Recognition at a greasy groove with polar edges: a minibinder against an ANTAR domain protein

The target is an ANTAR domain-containing protein from Streptomyces; ANTAR domains are best known as RNA-binding modules in bacterial regulators. The binder is a minibinder of 69 residues. All structures here are modelled, and every outcome is a computed judgement of the interface, with no laboratory measurement behind it.

Target sequence: MVTTHEEQWSTSTSVVFEDTAPADEIAGLRSENLRLRRALRGRAVTERAQGMVMALMPCSRDRAQDLLSDMAGRCGLKVREVALALVSTSEGRPLSLRMQGELARAVQRQSQEDIA

Starting binder sequence: SKAAKKALLEFIKELDKGESKKTMKKIFKKLKKELEDAGDDDAADEFEARAELAMRIFFGPNWENDDDN

Structure prediction before any mutation:
């Protein structure tokens, strides 16, 4: 028989031919769940990178995000890629020479703005 | 503090030059000592905390060890 709404998220059993709509709904929910988990992981990495920059400067979170965006643009990378690289230094993975230079220059630019 | 910010900016400028880990350790000690000799122990502590973070980012969490790689 057609499964009820509560069983769409918790069951793998299919019993009725006409129930392809619940199977489509389950697939859509699983796809959405995966997308949300990826977004949460990406957000966590970015927030940790912001925290590292905030501690280094110090600066506000918005200023830290601006610094990460500046680095990303100059390195030709996405902000998330820069954030992941920065966080990975805590695990012993060095920044590339290019990214080291862009970090140092971005810090210098923001520090000069604060002085002016 | 302004003194700590100025010292950190100088430290970052030296990192930008591509100085080695050994050279950066010497610069770290020099700048911290300059703040201490000026009697500004709070600025020296502030600089130390931030410069340690910079060293971890640039050279890894074990940056204080001799180069063993």
């Amino acid at each position: 028989m057609v499964t009820t709404h509560e069983e769409q998220w918790s069951t793998s059993t299919s019993v009725v031919f006409e129930d392809t709509a619940p199977a489509d709904e389950i697939a859509g929910l699983r796809s959405e769940n995966l997308r949300l988990r990826r977004a949460l992981r990406g957000r966590a990495v970015t927030e940790r990178a912001q925290g590292m920059v905030m501690a280094l400067m110090p600066c506000s979170r918005d200023r830290a995000q601006d610094l990460l965006s500046d680095m990303a643009g100059r390195c030709g990378l996405k902000v998330r890629e820069v954030a992941l690289a920065l966080v990975s230094t805590s695990e012993g993975r060095p920044l590339s020479l290019r990214m080291q230079g862009e970090l140092a220059r971005a810090v210098q630019r923001q520090s000069q703005e604060d002085i002016a | 503090s302004k003194a700590a910010k100025k010292a950190l900016l100088e430290f970052i400028k030296e990192l930008d030059k591509g100085e080695s880990k050994k050279t950066m350790k010497k610069i770290f000690k020099k700048l911290k000592k300059e703040l201490e000799d000026a009697g500004d122990d709070d600025a020296a502590d502030e600089f130390e905390a931030r410069a340690e973070l910079a060293m971890r980012i640039f050279f890894g969490p074990n940056w204080e060890n001799d180069d063993d790689n």

The site poses a mixed chemical problem. Much of it is nonpolar: M52, A55, L56, L86, L95, L103, A104 and V107 offer greasy surface with little to hold a polar group. Beside that surface lie R105, which is charged, and Q100 and Q108, which can hydrogen bond. A binder must cover the one and satisfy the other.

The starting binder does this with two helices. On helix 1, L8 packs against the target's L56, L9 against Q108, and I12 against A104, V107 and Q108, while K13 lies on Q108 and D16 pairs with R105. On helix 3, R50 packs on P58, L53 on A55 and L56, I57 on M52, L86 and L95, and F58 on Q100 and L103. P61, in the loop that follows, rests on G92. Each round below alters the current lead, the best design so far.

Round 1. The swap is P61A, in the binder's loop after helix 3, where the proline packs against the target's G92. The swap underperforms the current lead in silico, so P61 stays. A61 only grazes G92. A likely reason is size: alanine has less nonpolar surface to lay against the glycine.

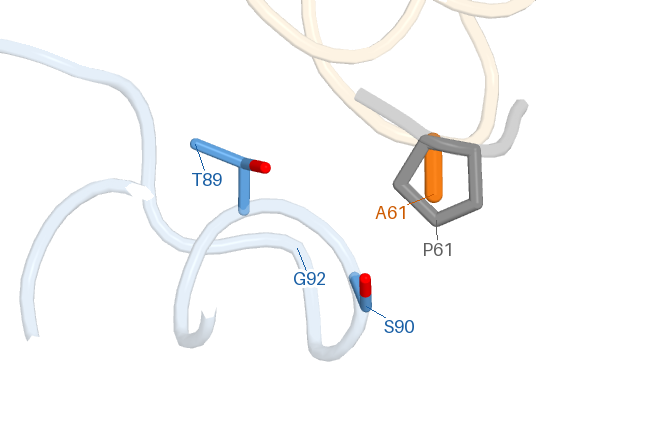
P61A, with the binder's old proline in gray, the new alanine in orange, and the target's T89, S90 and G92 in blue. In every panel, a dashed line is a polar contact in that particular model; the text goes by what most predictions agree on, which may be fewer bonds.

Round 2. Two swaps come together, D16N on helix 1 and R50L on helix 3. D16 packs on the target's A104, forms a salt bridge with R105 and hydrogen bonds to Q108; R50 packs on P58. Predicted affinity falls sharply, and the lead is unchanged. The model gives no binding arrangement that can be trusted, so there are no new contacts to read. Both swaps remove a charge, and asparagine cannot keep the salt bridge, which may contribute; the pair cannot be separated.

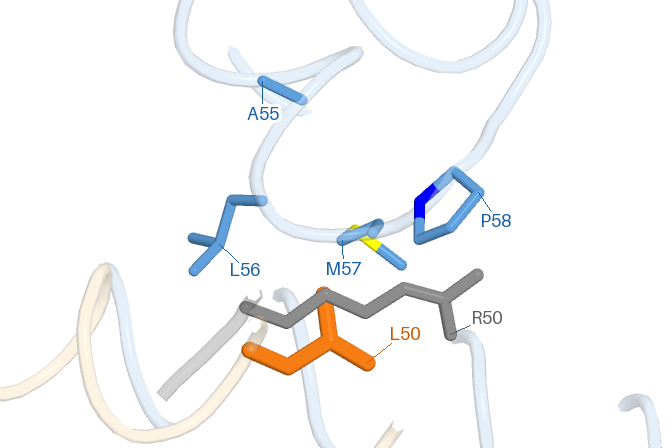
R50L on the binder's helix 3, near the target's A55, L56, M57 and P58.

Round 3. R56T changes a helix 3 residue at the rim of the interface, where the arginine makes slight contact with the target's T89. The swap is predicted to be neutral, and R56 is retained. T56 makes equally slight contact with T89 and S90. Since a long charged side chain and a short polar one both sit loosely here, little may depend on the choice.

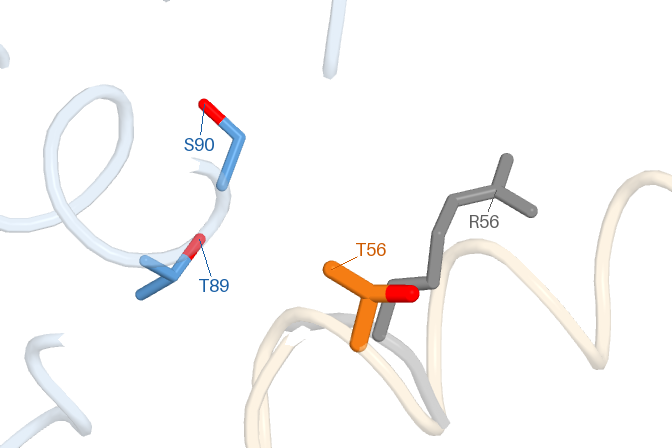
R56T on the binder's helix 3, beside the target's T89 and S90.

Round 4. D16V and A54R are made together. D16 is the helix 1 acid that pairs with the target's R105 and also meets A104 and Q108; A54, on helix 3, lightly touches L56. The modelled interaction gets much weaker, and neither swap is kept. No reliable placement emerges. Valine can form neither the salt bridge nor a side-chain hydrogen bond, and arginine puts bulk and charge near a leucine; either could plausibly do harm, and the round does not say which does.

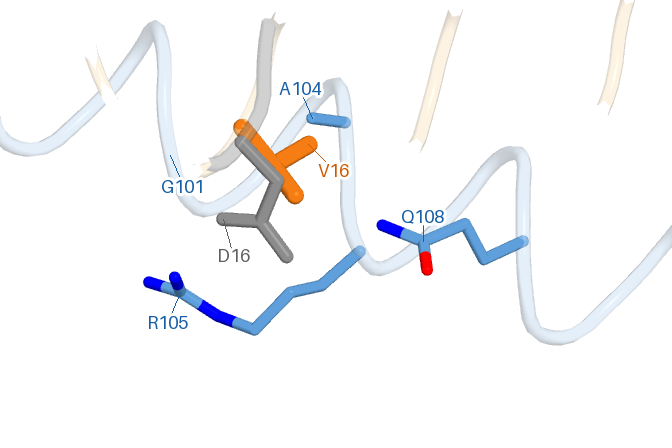
D16V laid onto the earlier design's pose, with the target's G101, A104, R105 and Q108.

Round 5. F58L is a single swap on helix 3. The phenylalanine packs on the target's Q100 and L103, and its backbone hydrogen bonds to Q100. Against the current lead, the variant is predicted to be strongly deleterious, and F58 remains. The complex is no longer modelled with confidence. Leucine is nonpolar too, so greasiness alone seems not to be enough; the loss of the broad aromatic ring is the likelier cause.

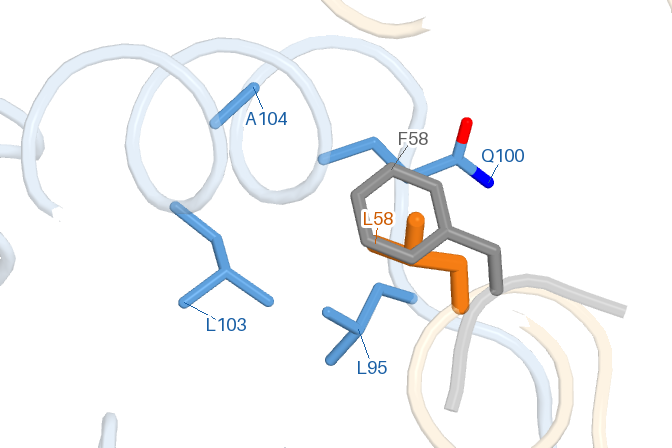
F58L on the binder's helix 3, with the target's L95, Q100, L103 and A104.

Round 6. I12L, in the middle of helix 1, is paired with P61Y in the loop. I12 packs on the target's A104, V107 and Q108, and P61 on G92. The double variant falls far behind the lead in silico, which keeps both original residues. Again the predicted pose is too uncertain to interpret. Leucine matches isoleucine in size but not in shape, while tyrosine is much bulkier than proline; the blame cannot be divided between them.

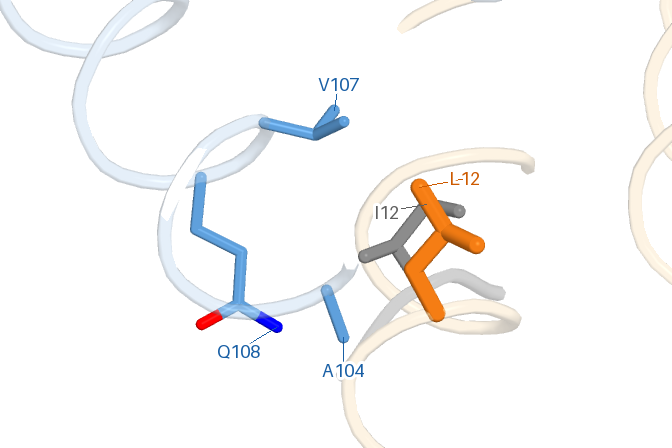
I12L on the binder's helix 1, against the target's A104, V107 and Q108.

Round 7. L8I alters helix 1 near its start, where the leucine packs on the target's L56. Predicted affinity falls, though without the collapse of the round before, and L8 stays. I8 is left with faint contacts to L56 and M57. The two side chains are equally greasy and equal in size, so the difference probably lies in shape: isoleucine branches closer to the backbone.

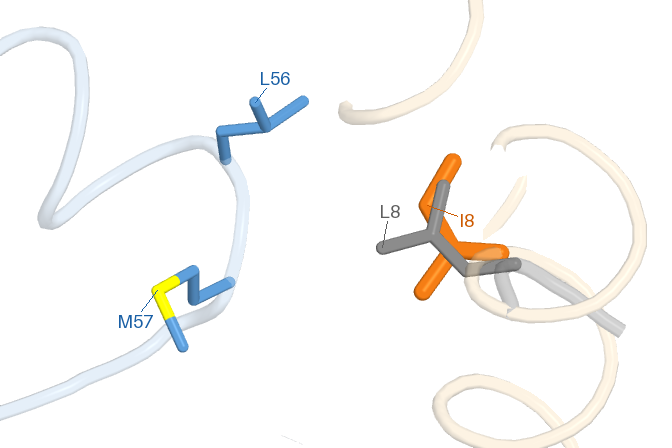
L8I on the binder's helix 1, near the target's L56 and M57.

Round 8. D16N returns, now with F58K. In the lead, D16 holds the target's R105 by a salt bridge and also contacts A104 and Q108, while F58 covers Q100 and L103. The pair is predicted to be severely deleterious, and the lead stands. No dependable contacts can be listed. Lysine replaces an aromatic ring with a flexible charged chain, a poor match for L103, and asparagine gives up the charge facing R105. Their shares remain unknown.

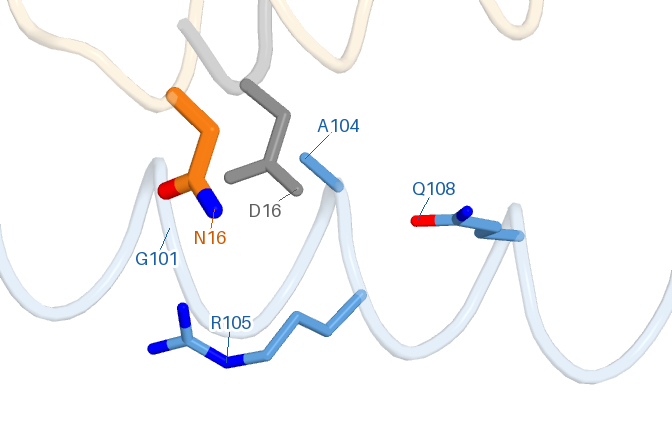
D16N on the binder's helix 1, with the target's G101, A104, R105 and Q108.

Round 9. I12L is tried again, this time beside F58D. The isoleucine lies on the target's A104, V107 and Q108; the phenylalanine lies on Q100 and L103. In silico the variant underperforms by a wide margin, and nothing is carried forward. The model does not settle on a credible interface. Aspartate is small and charged where the lead has a large nonpolar ring, which probably hurts, but the effect of I12L is still not isolated.

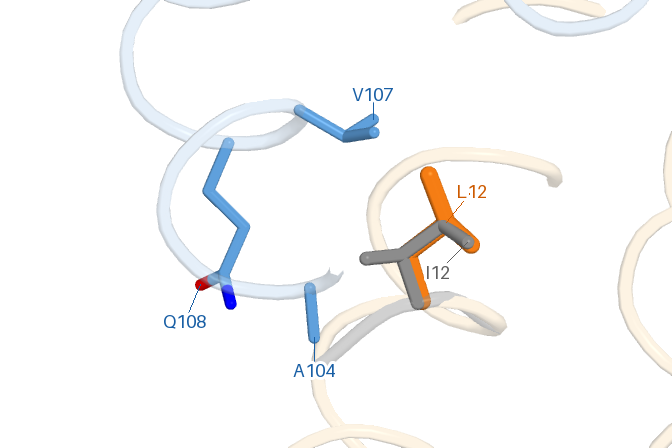
I12L laid onto the earlier design's pose, with the target's A104, V107 and Q108.

Round 10. A54K tests helix 3 alone, at the small residue that lightly touches the target's L56. The modelled interaction becomes much weaker, and the alanine is kept. With lysine there, the prediction offers no firm pose. The likely trouble is a long, charged side chain where the lead has a tiny nonpolar one, next to a leucine that offers the charge no partner.

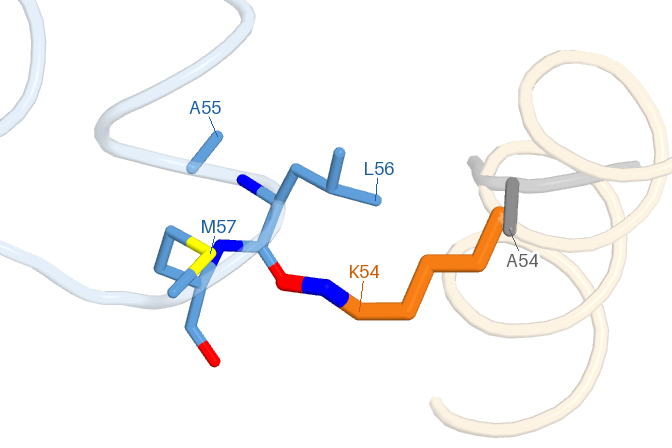
A54K on the binder's helix 3, near the target's A55, L56 and M57.

Round 11. F58S is another single swap at the helix 3 phenylalanine, which packs on the target's Q100 and L103 while its backbone hydrogen bonds to Q100. A large drop in predicted affinity follows, so F58 is retained. No contacts can be assigned with confidence. Serine is small and polar, and it cannot replace the nonpolar surface of the ring. That agrees with the leucine result, where the ring was also missing.

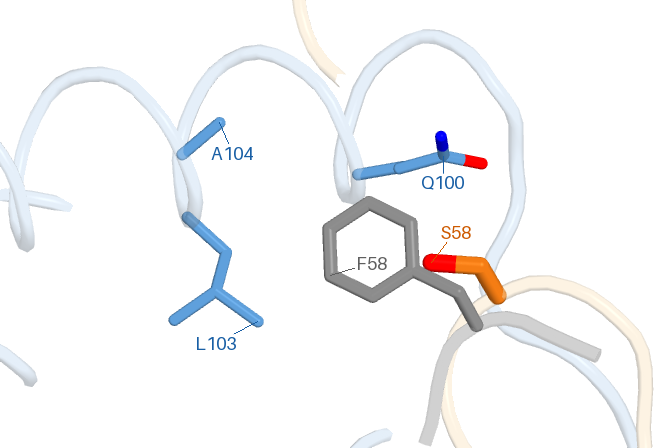
F58S on the binder's helix 3, with the target's Q100, L103 and A104.

Round 12. K13D reverses a charge on helix 1, where the lysine packs along the target's Q108. The swap is predicted to be deleterious, by a plain rather than a drastic margin, and K13 stays. D13 scarcely reaches Q108, and two neighbours suffer: L9 no longer packs on Q108, and D16 loses its hydrogen bond to it. Aspartate's shorter side chain offers less to lay against the glutamine, which may explain the direct loss.

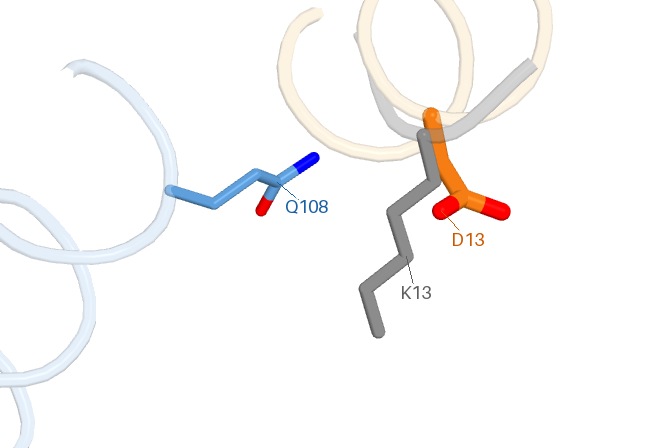
K13D on the binder's helix 1, facing the target's Q108.

Round 13. R50K and P61F are combined. R50 packs on the target's P58 from helix 3, and P61 on G92 from the loop. Together they bring a steep predicted decline, and the lead keeps its arginine and proline. The resulting pose cannot be relied on. Lysine preserves the positive charge, so charge alone does not rescue the pair; phenylalanine is far bulkier than proline and may fit poorly by G92. Which swap matters more is unresolved.

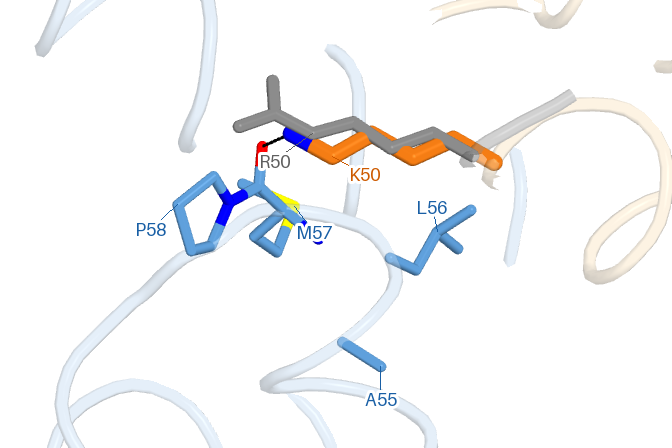
R50K on the binder's helix 3, near the target's A55, L56, M57 and P58.

Round 14. K5L changes a residue near the start of helix 1, where the lysine has no lasting contact with the target. The variant outperforms the current lead in silico and replaces it, so L5 is carried forward. The new leucine packs on the target's I115. The likely gain is simple: a nonpolar side chain meets a nonpolar neighbour, where a charged one had found no partner.

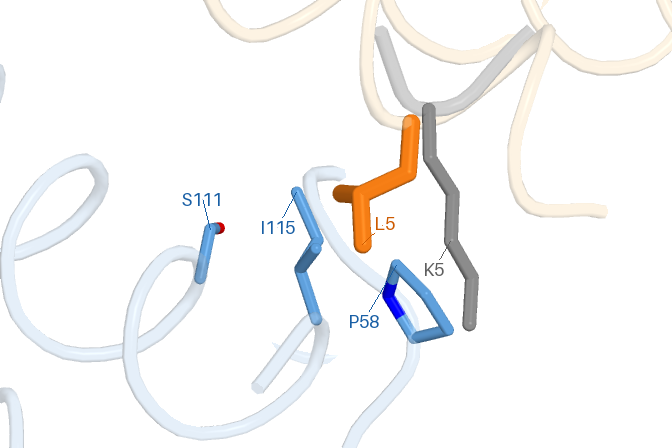
K5L on the binder's helix 1, with the target's P58, S111 and I115.

Round 15. E19K, in the loop after helix 1, is joined by A49S, near the start of helix 3. Neither original residue has a steady contact with the target. The double swap is predicted to be beneficial, and both changes join L5 in the lead. Yet K19 and S49 do not touch the target steadily either. The contacts therefore do not explain the gain, and it cannot be credited to one swap.

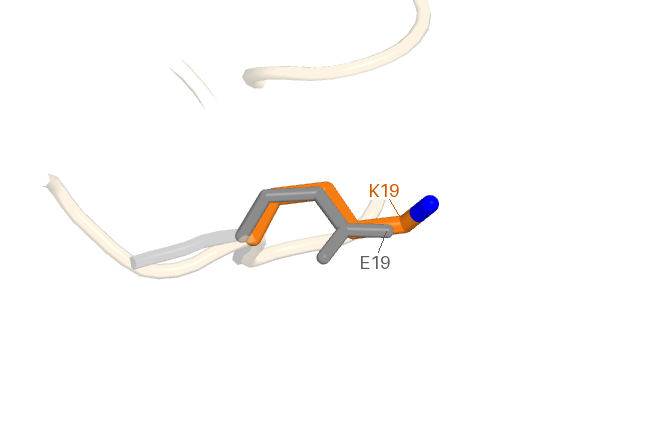
E19K in the binder's loop after helix 1, with no target residue close enough to be drawn.

Round 16. I57F enlarges a helix 3 side chain that packs on the target's M52, L86 and L95. Measured against the new lead, the modelled interaction gets weaker, and I57 remains. Oddly, F57 keeps all three contacts, adds T89 and L103, and gains a backbone-to-backbone hydrogen bond with L95. The contact list does not account for the decline. Perhaps the bulkier ring fits at some cost that the list does not show.

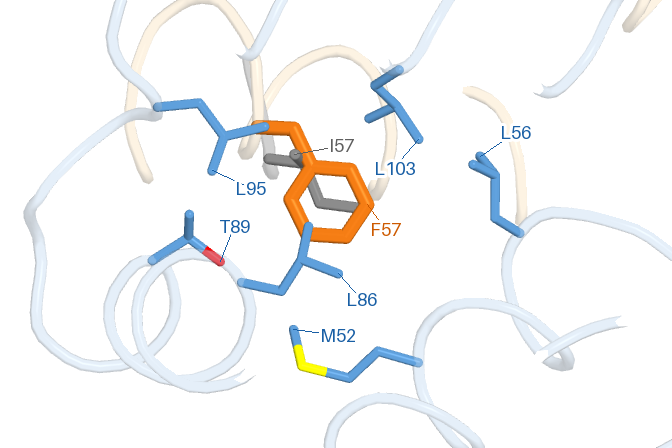
I57F on the binder's helix 3, among the target's M52, L56, L86, T89, L95 and L103.

Round 17. I57F is tried again with R56T beside it. I57 packs on the target's M52, L86 and L95, and R56 brushes T89. Predicted affinity is again lower than the lead's, which does not change. T56 now packs on T89, and F57 makes the same broad contacts as before. Elsewhere, L8 shifts from M57 to L56, L5 loses P58 and I12 loses V107. Those losses on helix 1 may offset the gains, and the threonine does not rescue the phenylalanine.

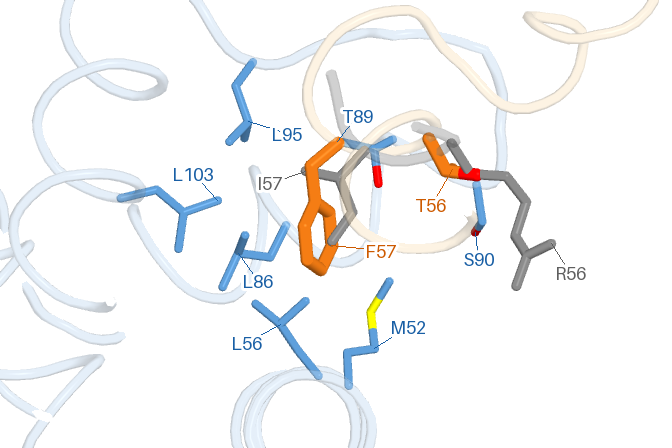
I57F and R56T on the binder's helix 3, with the target's M52, L56, L86, T89, S90, L95 and L103.

Round 18. I57M puts a longer, flexible nonpolar side chain where the isoleucine packs on the target's M52, L86 and L95. The result is predicted to be neutral, so the lead keeps I57. M57 of the binder holds those contacts, adds T89, and gains a backbone-to-backbone hydrogen bond with L95. An unbranched greasy chain can probably cover this patch about as well as isoleucine does, with no net benefit from the extra contacts.

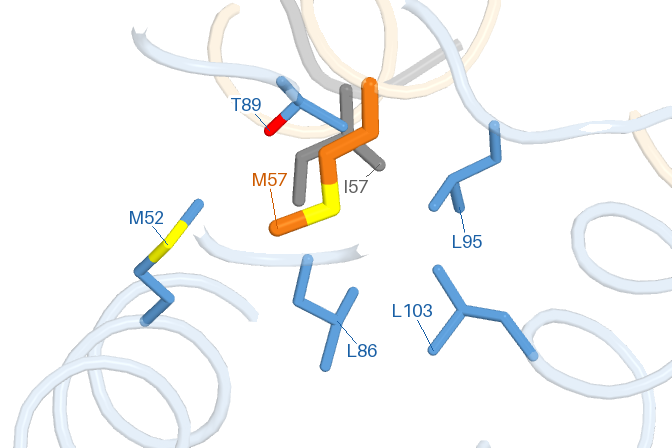
I57M on the binder's helix 3, with the target's M52, L86, T89, L95 and L103.

Round 19. L8I and F58I are made together. In this lead, L8 packs on the target's M57, while F58 packs on Q100 and its backbone hydrogen bonds there. The pair is strongly deleterious by prediction, and both originals stay. No trustworthy interface is modelled. Isoleucine is nonpolar but has no ring, so F58I probably fails much as F58L did, though L8I may add to the damage.

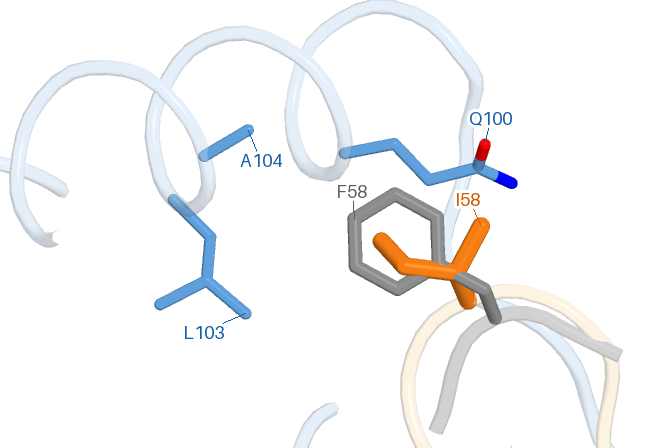
F58I on the binder's helix 3, near the target's Q100, L103 and A104.

The best design overall carries K5L, E19K and A49S, and it is predicted to bind better than the starting binder.

Final binder sequence: SKAALKALLEFIKELDKGKSKKTMKKIFKKLKKELEDAGDDDAADEFESRAELAMRIFFGPNWENDDDN

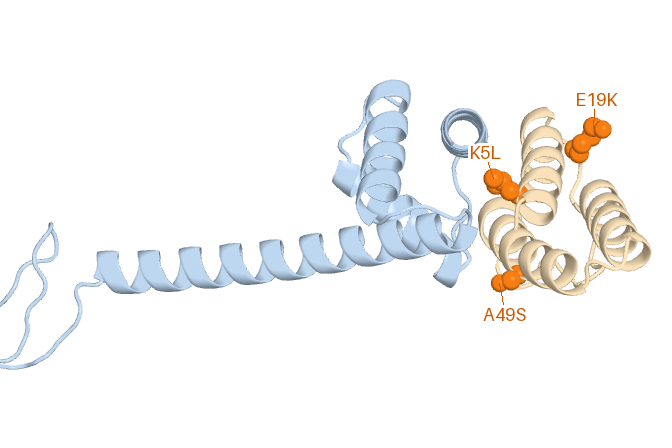
The whole final complex, with the target in pale blue, the binder in pale orange, and the side chains of L5, K19 and S49 as orange spheres.

What this target wants from a binder

The predictions favor a nonpolar face on helix 1. Leucine at position 5 is better than lysine, and in the final model it packs on the target's P58. Leucine at 8 is better than isoleucine. Isoleucine at 12 covers A104, V107 and Q108, and leucine there appears only in failed pairs, so its own effect is open. Position 13 favors lysine over aspartate beside Q108.

At the polar edge, an acid at 16 suits R105. Asparagine and valine both coincide with large losses, but always alongside another swap, so the case for D16 is strong chemistry rather than isolated proof. The same caution applies to R50: in the final model its side chain hydrogen bonds to the backbone of M54 and A55 and packs on L56, M57 and P58, while leucine and lysine were tried only in company.

On helix 3, the clearest demand is for phenylalanine at 58. Leucine and serine each fail alone, and lysine, aspartate and isoleucine fail in pairs; other aromatic residues remain untested. Position 57 wants a nonpolar side chain of moderate size: isoleucine and methionine are predicted to be equivalent, and phenylalanine is worse despite touching more. Position 54 should stay small, since lysine alone is badly tolerated and arginine fails in a pair. Position 56 is permissive.

Proline at 61 is favored over alanine against G92, and tyrosine and phenylalanine there have appeared only in failing pairs. Lysine at 19 and serine at 49 are worth keeping together, though their benefit is unexplained. Above all, the predictions favor avoiding charge on the greasy surface, and they warn against counting contacts as if more were always better.